# Design review: a nanobody against a bacterial cupin

The starting design was a 119-residue nanobody (VHH), modelled across the strands and loops of a bacterial cupin, with all three CDRs and some framework in contact.

Target sequence: MDRSLFPDLIQSLPEFDGPFDAYRLAAERCEVLFASYPAGTVIAAHTHPSRNAGVITAGELILTRGEQEERYGVGEWYQLEPEEQHAARFEVATSEIEFWFKV

Starting design: EVQLVESGGGVVQPGGSLRLSCAASGFTSDNYSMYWYRQAAGIERELIASIMFYDSTVYVDSVKGRFTISRDNSENTMYLQMNSLRAEDTGLYYCATYQRENGKKGVVWGQGTLVTVSS

Computed backbone of the complex, before any changes:
Amino acid sequence: MDRSLFPDLIQSLPEFDGPFDAYRLAAERCEVLFASYPAGTVIAAHTHPSRNAGVITAGELILTRGEQEERYGVGEWYQLEPEEQHAARFEVATSEIEFWFKV
Amino acid sequence: EVQLVESGGGVVQPGGSLRLSCAASGFTSDNYSMYWYRQAAGIERELIASIMFYDSTVYVDSVKGRFTISRDNSENTMYLQMNSLRAEDTGLYYCATYQRENGKKGVVWGQGTLVTVSS
């Protein structure tokens, strides 16, 4: 069963050409990704220069930064600072809106 | 059709440097993402570096500070500068990009270039 958690207008956007599924909205100072992660997805610890913000629209994000593990459910926001090391995993199918701010 | 060709692999001593190149062709847009993966013997390919929209770069911890990904859009070529090489860096290095065909997302791989760090 194909169930999209994003509205039809968002699903009409160009798709992100990367290792996860997302619809992409390019703005002047920011890329916005409407992302979907299958259950069992693991994203290894990494860094990037962009300041990021995100909000969970379905499921749960398990975010690791430093020695802290943080859980974000529907409607909860997170923020990442430039070059902040973090990892992510998703025990259930999860969707989120990610804001990748240009430096 | 997108095609990727890696070069620059070789044999190097620990602490040495190599620069890998990935020549790309067939893209229809200037704003595409490129990725470096590596594969050690008996292990699945691992994403190690990305260069994405607006030259945003992402590195996994094991290479951060030692490897630098860059891109020359005038030459349609991506690079991976590898410094302070370790025995653990030995493996096949692939450049990759993601394309959709008939609604399905697929990965386009280069042929791979072998990096051997002698211990």
């Amino acid at each position: 069963m194909d169930r999209s958690l994003f509205p039809d207008l968002i699903q009409s956007l160009p798709e992100f050409d990367g290792p996860f599924d997302a619809y992409r909205l390019a703005a002047e100072r920011c890329e916005v990704l409407f992302a979907s992660y299958p259950a069992g997805t693991v994203i290894a610890a990494h860094t990037h220069p962009s300041r990021n913000a995100g909000v969970i629209t379905a499921g749960e994000l398990i975010l690791t930064r430093g020695e802290q593990e943080e859980r974000y459910g529907v409607g909860e926001w997170y923020q990442l600072e430039p070059e902040e090391q973090h990892a992510a995993r998703f025990e259930v199918a999860t969707s989120e809106i990610e804001f990748w701010f240009k430096v | 059709e997108v095609q990727l060709v890696e070069s620059g692999g070789g044999v190097v001593q620990p602490g040495g440097s190599l620069r890998l190149s990935c020549a790309a062709s067939g893209f229809t847009s200037d704003n595409y993402s490129m990725y470096w993966y590596r594969q050690a013997a008996g292990i699945e390919r691992e994403l190690i570096a990305s260069i994405m929209f607006y030259d945003s770069t992402v590195y996994v911890d094991s290479v951060k500070g030692r490897f630098t990904i860059s891109r020359d859009n005038s030459e349609n070529t991506m690079y991976l500068q590898m410094n302070s090489l370790r025995a653990e860096d030995t493996g096949l290095y692939y450049c990759a990009t993601y394309q959709r065909e008939n609604g399905k997302k697929g990965v386009v791989w280069g042929q791979g270039t072998l990096v051997t760090v002698s211990s």

Numbering is sequential along each chain and follows no antibody scheme. All structures and effects on binding were computed, not measured, and reflect how a prediction judged the interface.

In CDR2, binder M52, F53 and V58 gathered around target W100, while binder Y54 hydrogen-bonded to target E31. Binder Y59 and D61 made backbone hydrogen bonds with target T47 and A45, respectively. The acidic target loop from E15 to D21 met binder Y35 in CDR1 and Y98, R100 and K105 in CDR3.

Each candidate carried one swap in the binder and was compared with the template, meaning the best design up to that point.

## 1. Y59T

Scoring Y59T suggested poorer predicted binding, and the starting design remained the template. In CDR2, Y59 had bonded backbone to backbone with target T47. Threonine could in principle keep that bond, but the candidate could not be placed reliably, so contacts did not explain the loss.

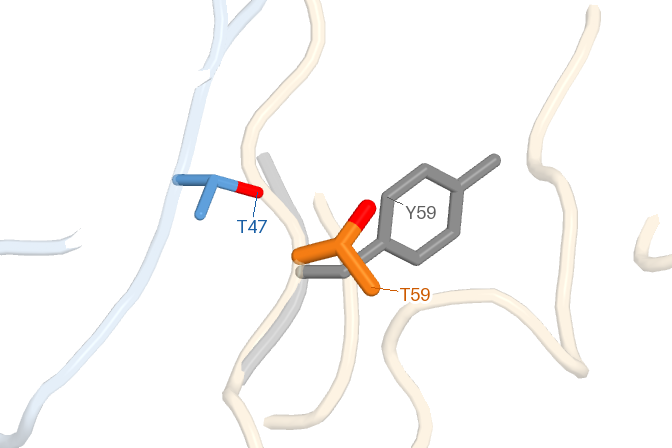
Y59T is shown beside target T47, with the old side chain gray, the new one orange and the target blue. Dashes in these pictures mark polar contacts in a single prediction; the description keeps to bonds found in a majority of the models.

## 2. Y35R

Given Y35R, the candidate was expected to fall far short of the template. The CDR1 tyrosine had hydrogen-bonded to the backbone of target D17 and rested against G18 and P19. No dependable arrangement emerged for arginine, though a flexible, charged chain plausibly suited this glycine-proline surface less than a flat ring.

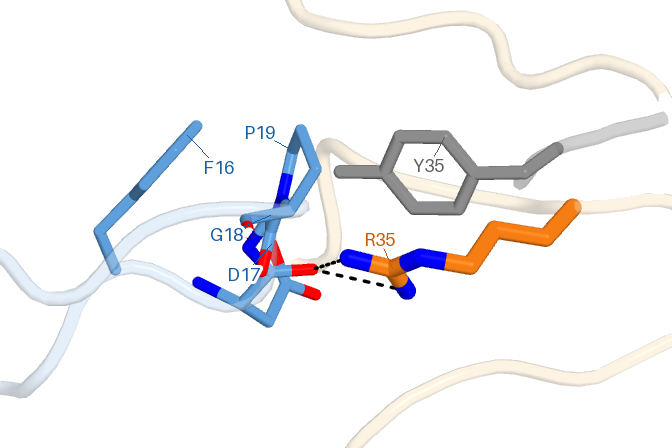
Y35R is shown with target F16, D17, G18 and P19.

## 3. Y32P

Y32P in CDR1 favored binding in the prediction, and this candidate became the template. Tyrosine had made no consistent contact, and proline only grazed target D17. Direct contact explained little; proline restricts the backbone and may have steadied CDR1 in a useful shape.

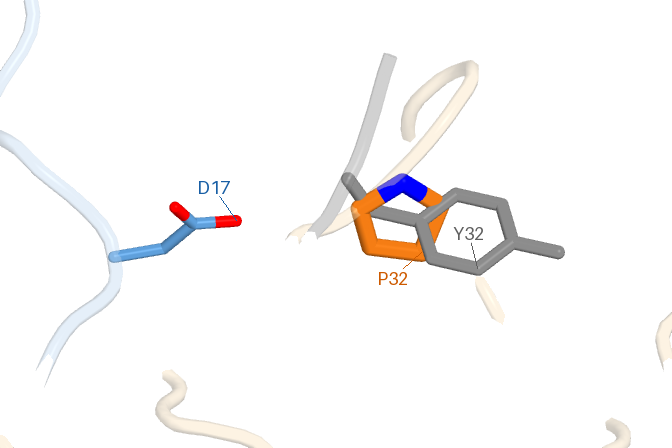
Y32P appears beside target D17.

## 4. S56I

Evaluation of S56I pointed to better predicted binding, and the swap was carried forward. The CDR2 serine had only brushed target W100, whereas isoleucine lay against both W100 and P49. Covering these nonpolar rings may have outweighed the contacts lost between binder F53 and target R24, and between binder V58 and target W100.

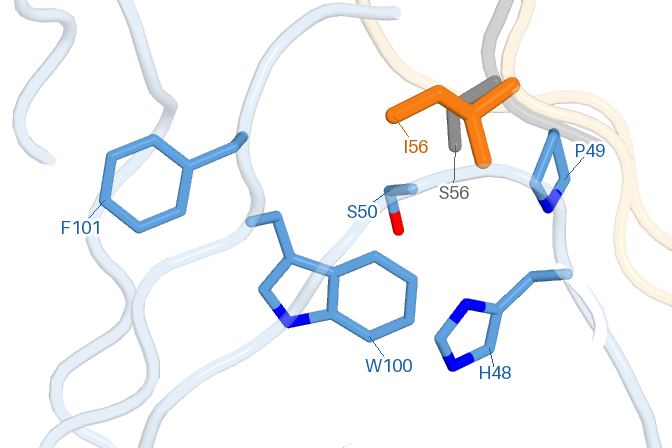
S56I is drawn among target H48, P49, S50, W100 and F101.

## 5. S29Y

With S29Y, the candidate was expected to surpass the template, and it took over that role. The CDR1 serine had lacked a stable partner, while tyrosine both leaned on target D17 and hydrogen-bonded to it, probably thanks to its longer reach. Binder K105 also gained a hydrogen bond to the backbone of target F16.

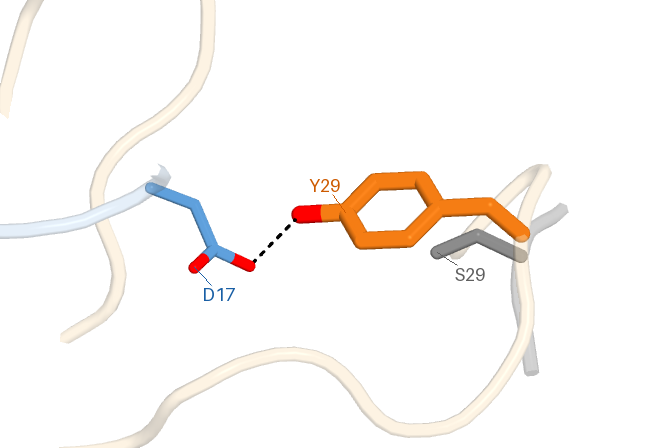
S29Y is shown next to target D17.

## 6. I56T

I56T in CDR2 had a roughly neutral influence on predicted binding, so the template kept isoleucine. In this template I56 packed only against target W100, and threonine did likewise. Both side chains branch near the backbone, and threonine's methyl group may have supplied enough nonpolar surface.

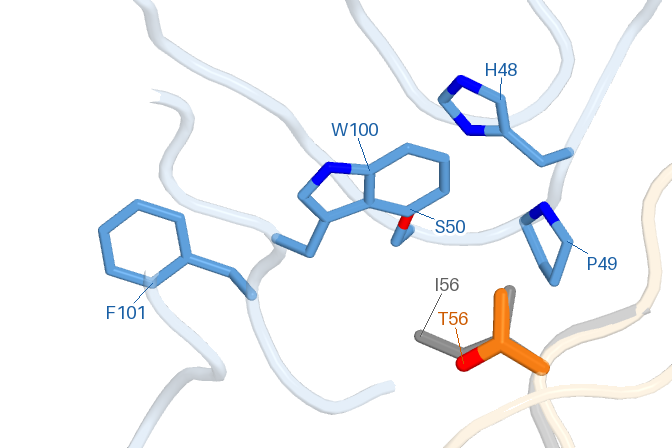
I56T appears with target H48, P49, S50, W100 and F101.

## 7. F53L

Scoring F53L suggested much poorer predicted binding, and the swap was dropped. In the template, this CDR2 ring touched target F16, R24, E31, L33 and W100; leucine reached only A26 and E31. Binder Y54 lost its hydrogen bond to target E31, although binder I56 gained contact with target S50. Hydrophobicity alone seemed insufficient here.

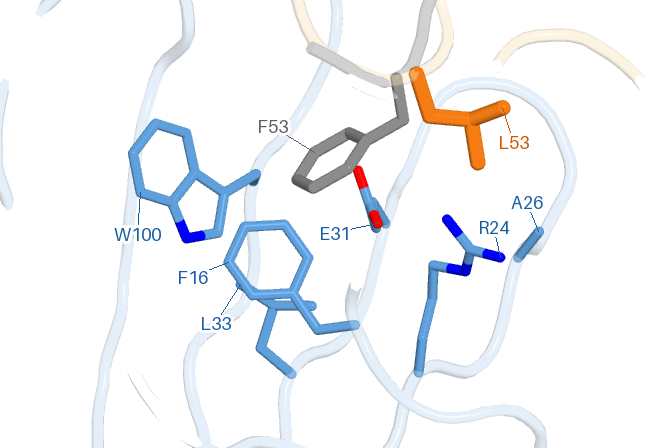
F53L is shown among target F16, R24, A26, E31, L33 and W100.

## 8. F53A

Given F53A, binding was expected to fall far below that of the template, which stood. Alanine merely skimmed target R24 and E31, probably leaving the space beside F16, L33 and W100 unfilled. Binder Y54 moved its hydrogen bond from target E31 to the A27 backbone, and binder V58 regained target W100 without rescuing the candidate.

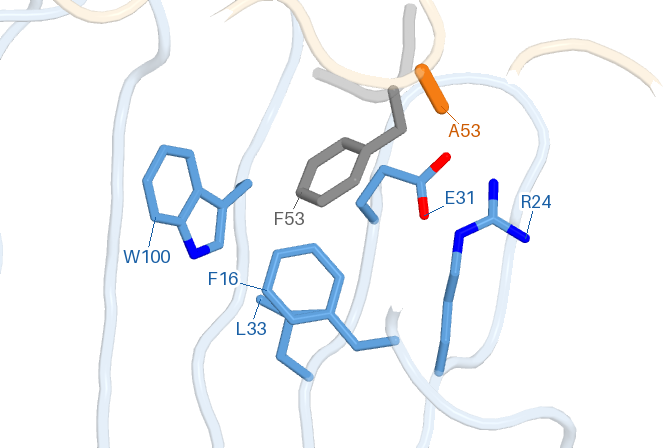
F53A is drawn with target F16, R24, E31, L33 and W100.

## 9. F53V

F53V in CDR2 strongly disfavored modelled binding and was not kept. Of the ring's partners, valine retained only target E31, apparently being too short for the nonpolar ones. Binder Y54 left target E31 entirely and bonded to the A27 backbone, while binder Y29 stopped packing against target D17.

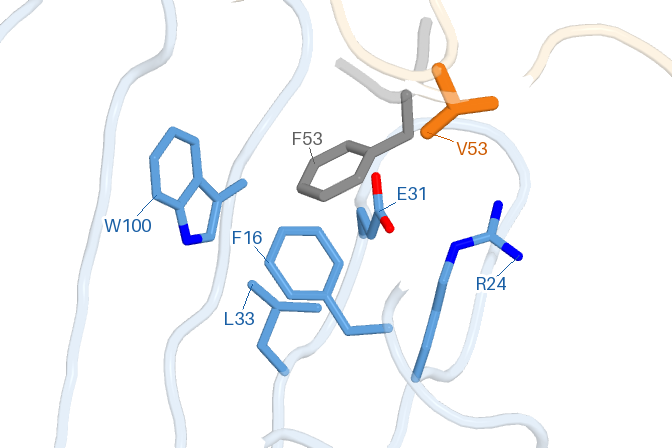
F53V appears among target F16, R24, E31, L33 and W100.

## 10. S33N

The calculation for S33N suggested weaker binding, so serine stayed. In CDR1, S33 had hydrogen-bonded to target D17 through both its backbone and its side chain; asparagine bonded only to the D17 backbone. Binder Y29 lost its packing there, and binder K105 its bond to target F16, hinting that the larger side chain disturbed the fit along this loop.

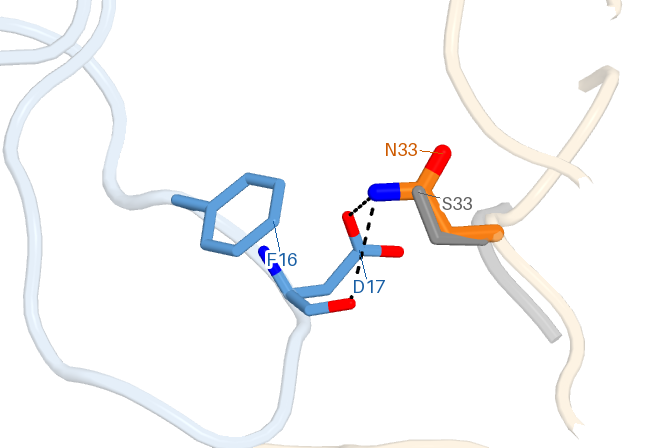
S33N is shown with target F16 and D17.

## 11. P32N

With P32N, the candidate was expected to trail the template, and proline was retained. Both residues scarcely met target D17, but binder Y29 lost its hold on that aspartate, and binder S33 lost its backbone bond to it. A new salt bridge from binder R100 to target D17 did not compensate. This was consistent with proline positioning its CDR1 neighbors.

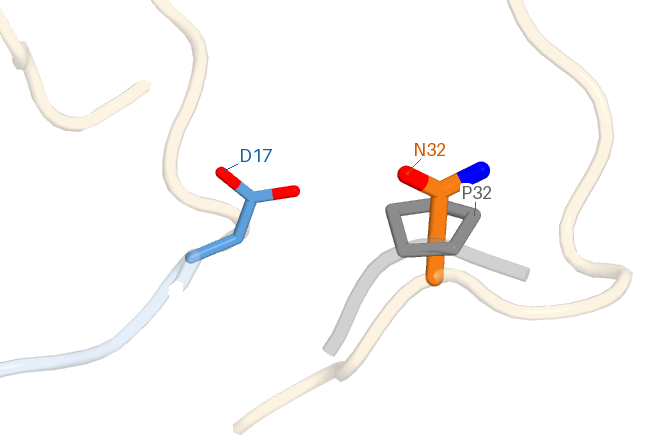
P32N is drawn beside target D17.

## 12. F53K

F53K in CDR2 weighed heavily against predicted binding and was set aside. The modelled placement was too uncertain to read contacts from. Lysine might have paired with target E31, but it removed the ring that had met target F16, L33 and W100, and its charge probably suited those residues poorly.

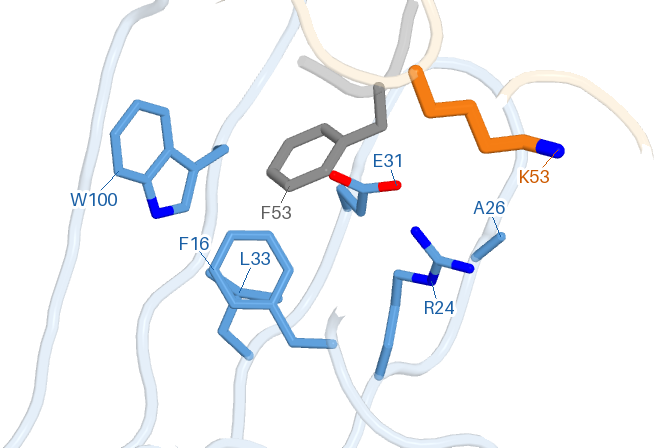
F53K is shown with target F16, R24, A26, E31, L33 and W100.

## 13. S33H

Scoring S33H indicated poorer predicted binding, leaving the template unchanged. In place of serine's bonds, histidine rested on target F16 and bonded to the D17 backbone. Binder Y54 and R100 gained backbone partners in target C30 and F16, respectively, but binder Y29 let go of target D17. The disrupted grip on that aspartate may have mattered more than the additions.

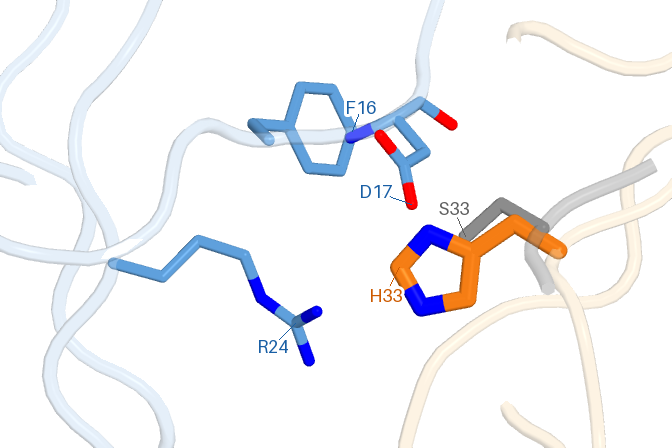
S33H appears with target F16, D17 and R24.

## 14. S33R

Given S33R, the candidate was expected to bind less well than the template and was not adopted. Arginine kept the backbone bond to target D17 and added packing and a salt bridge, but it also brought positive charge near target R24. Repulsion may have contributed, although the asparagine and histidine results suggested a broader preference for a small residue.

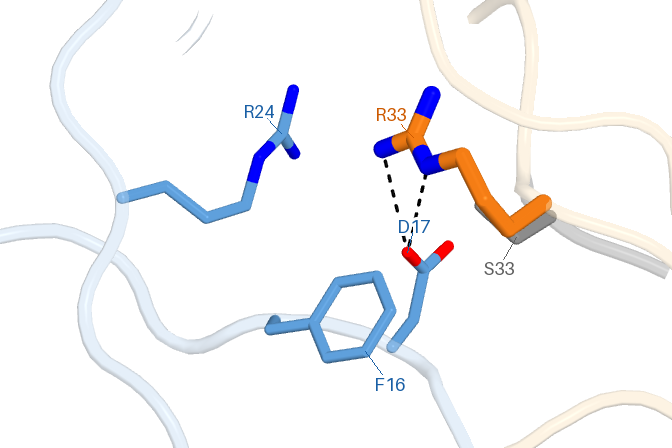
S33R is drawn near target F16, D17 and R24.

## 15. F53Y

F53Y in CDR2 was predicted to impair binding severely, so phenylalanine remained. Tyrosine preserved contact with target F16, R24 and E31 but lost L33 and W100. Its hydroxyl may have kept the ring from settling against those nonpolar residues, so being aromatic was apparently not enough.

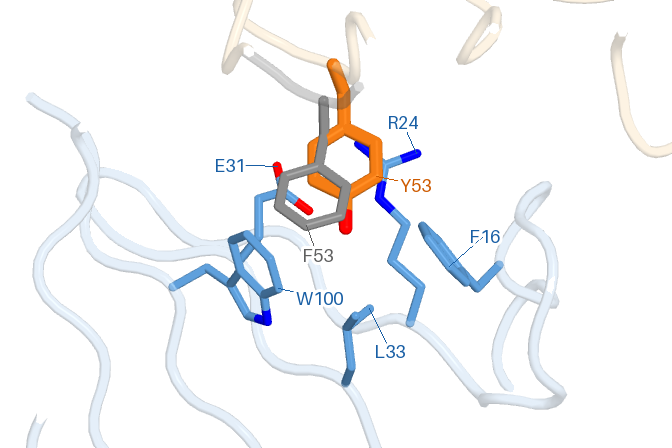
F53Y is shown among target F16, R24, E31, L33 and W100.

## 16. M52W

Evaluation of M52W suggested weaker computed binding, and the template kept methionine. Tryptophan retained this CDR2 position's contacts with target F16 and W100 and added F20. Binder R100 gained a salt bridge with target D21, but binder V58 lost target H48. The rigid, bulky ring may have shifted CDR2 where flexible methionine had fitted.

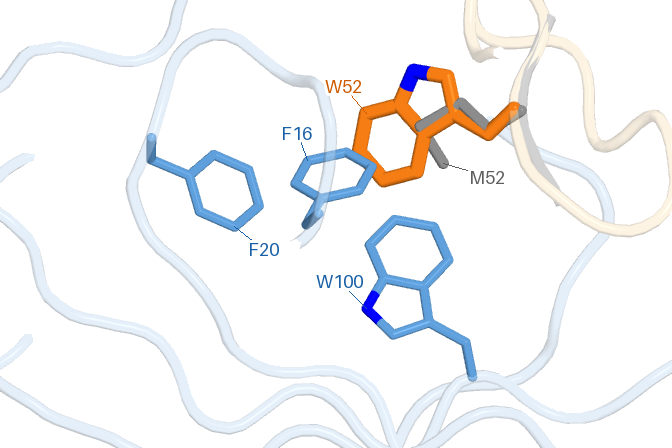
M52W appears with target F16, F20 and W100.

## 17. V58A

With V58A, binding was expected to fall short of the template's, and the swap was discarded. Valine had pressed against target H46 and H48, whereas alanine made only glancing contact with them and T47. Binder M52 also lost target F16, suggesting that valine's bulk helped seat CDR2.

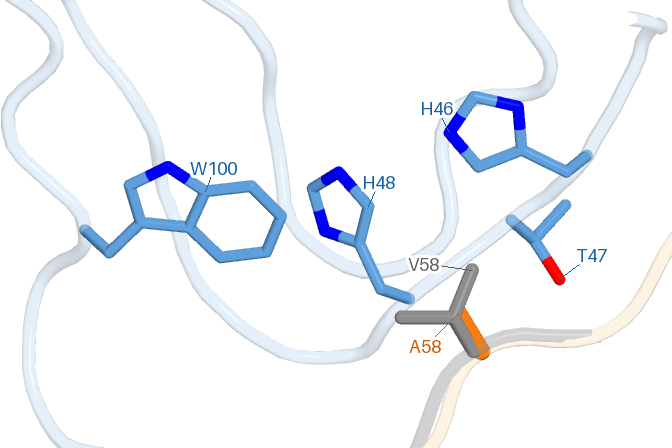
V58A is drawn with target H46, T47, H48 and W100.

## 18. R100S

R100S in CDR3 left predicted binding about the same, and the template kept arginine. A salt bridge with target E15 became a hydrogen bond, and binder I56 picked up target S50. The positive charge therefore seemed dispensable, at least with a polar contact in its place.

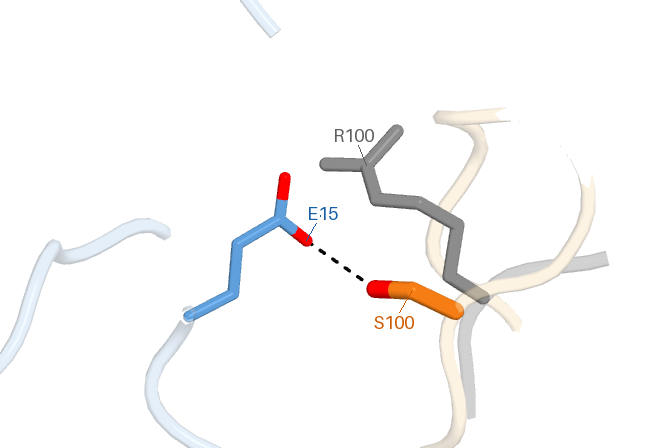
R100S is shown beside target E15.

## The resulting design and what the predictions favored

The best design was Y32P/S56I/S29Y. It was predicted to bind far better than the start, and its interface was modelled with confidence.

Final design: EVQLVESGGGVVQPGGSLRLSCAASGFTYDNPSMYWYRQAAGIERELIASIMFYDITVYVDSVKGRFTISRDNSENTMYLQMNSLRAEDTGLYYCATYQRENGKKGVVWGQGTLVTVSS

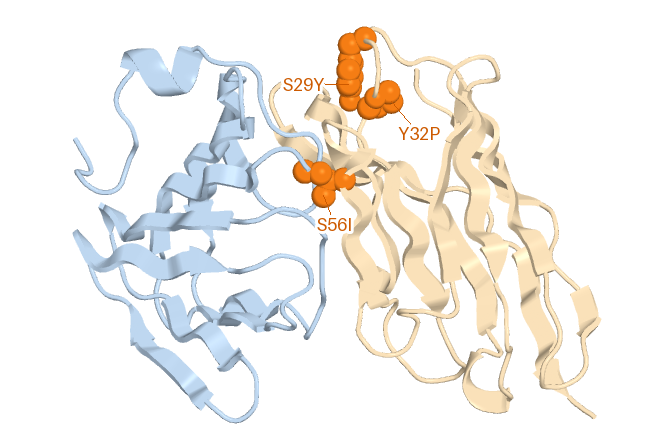
The whole final complex is shown with the target pale blue, the binder pale orange and the side chains of Y32P/S56I/S29Y as orange spheres.

The predictions favored a closely fitted nonpolar CDR2 against target F16, L33 and W100. Binder position 53 called for phenylalanine, since smaller, charged and hydroxyl-bearing replacements all fared far worse. Nearby, methionine was preferred to tryptophan at 52 and valine to alanine at 58, while 56 accepted either isoleucine or threonine.

They also favored a CDR1 arranged around target D17, with tyrosine at binder 29 for reach, proline at 32 probably for shape, a small hydrogen-bonding serine at 33 and tyrosine at 35 against target G18 and P19. Tyrosine was preferred to threonine at binder 59 for unclear reasons, whereas binder 100 tolerated losing its charge. The predictions argued against arginine at binder 35 and against extra bulk at 33 or 52, even where it brought new contacts.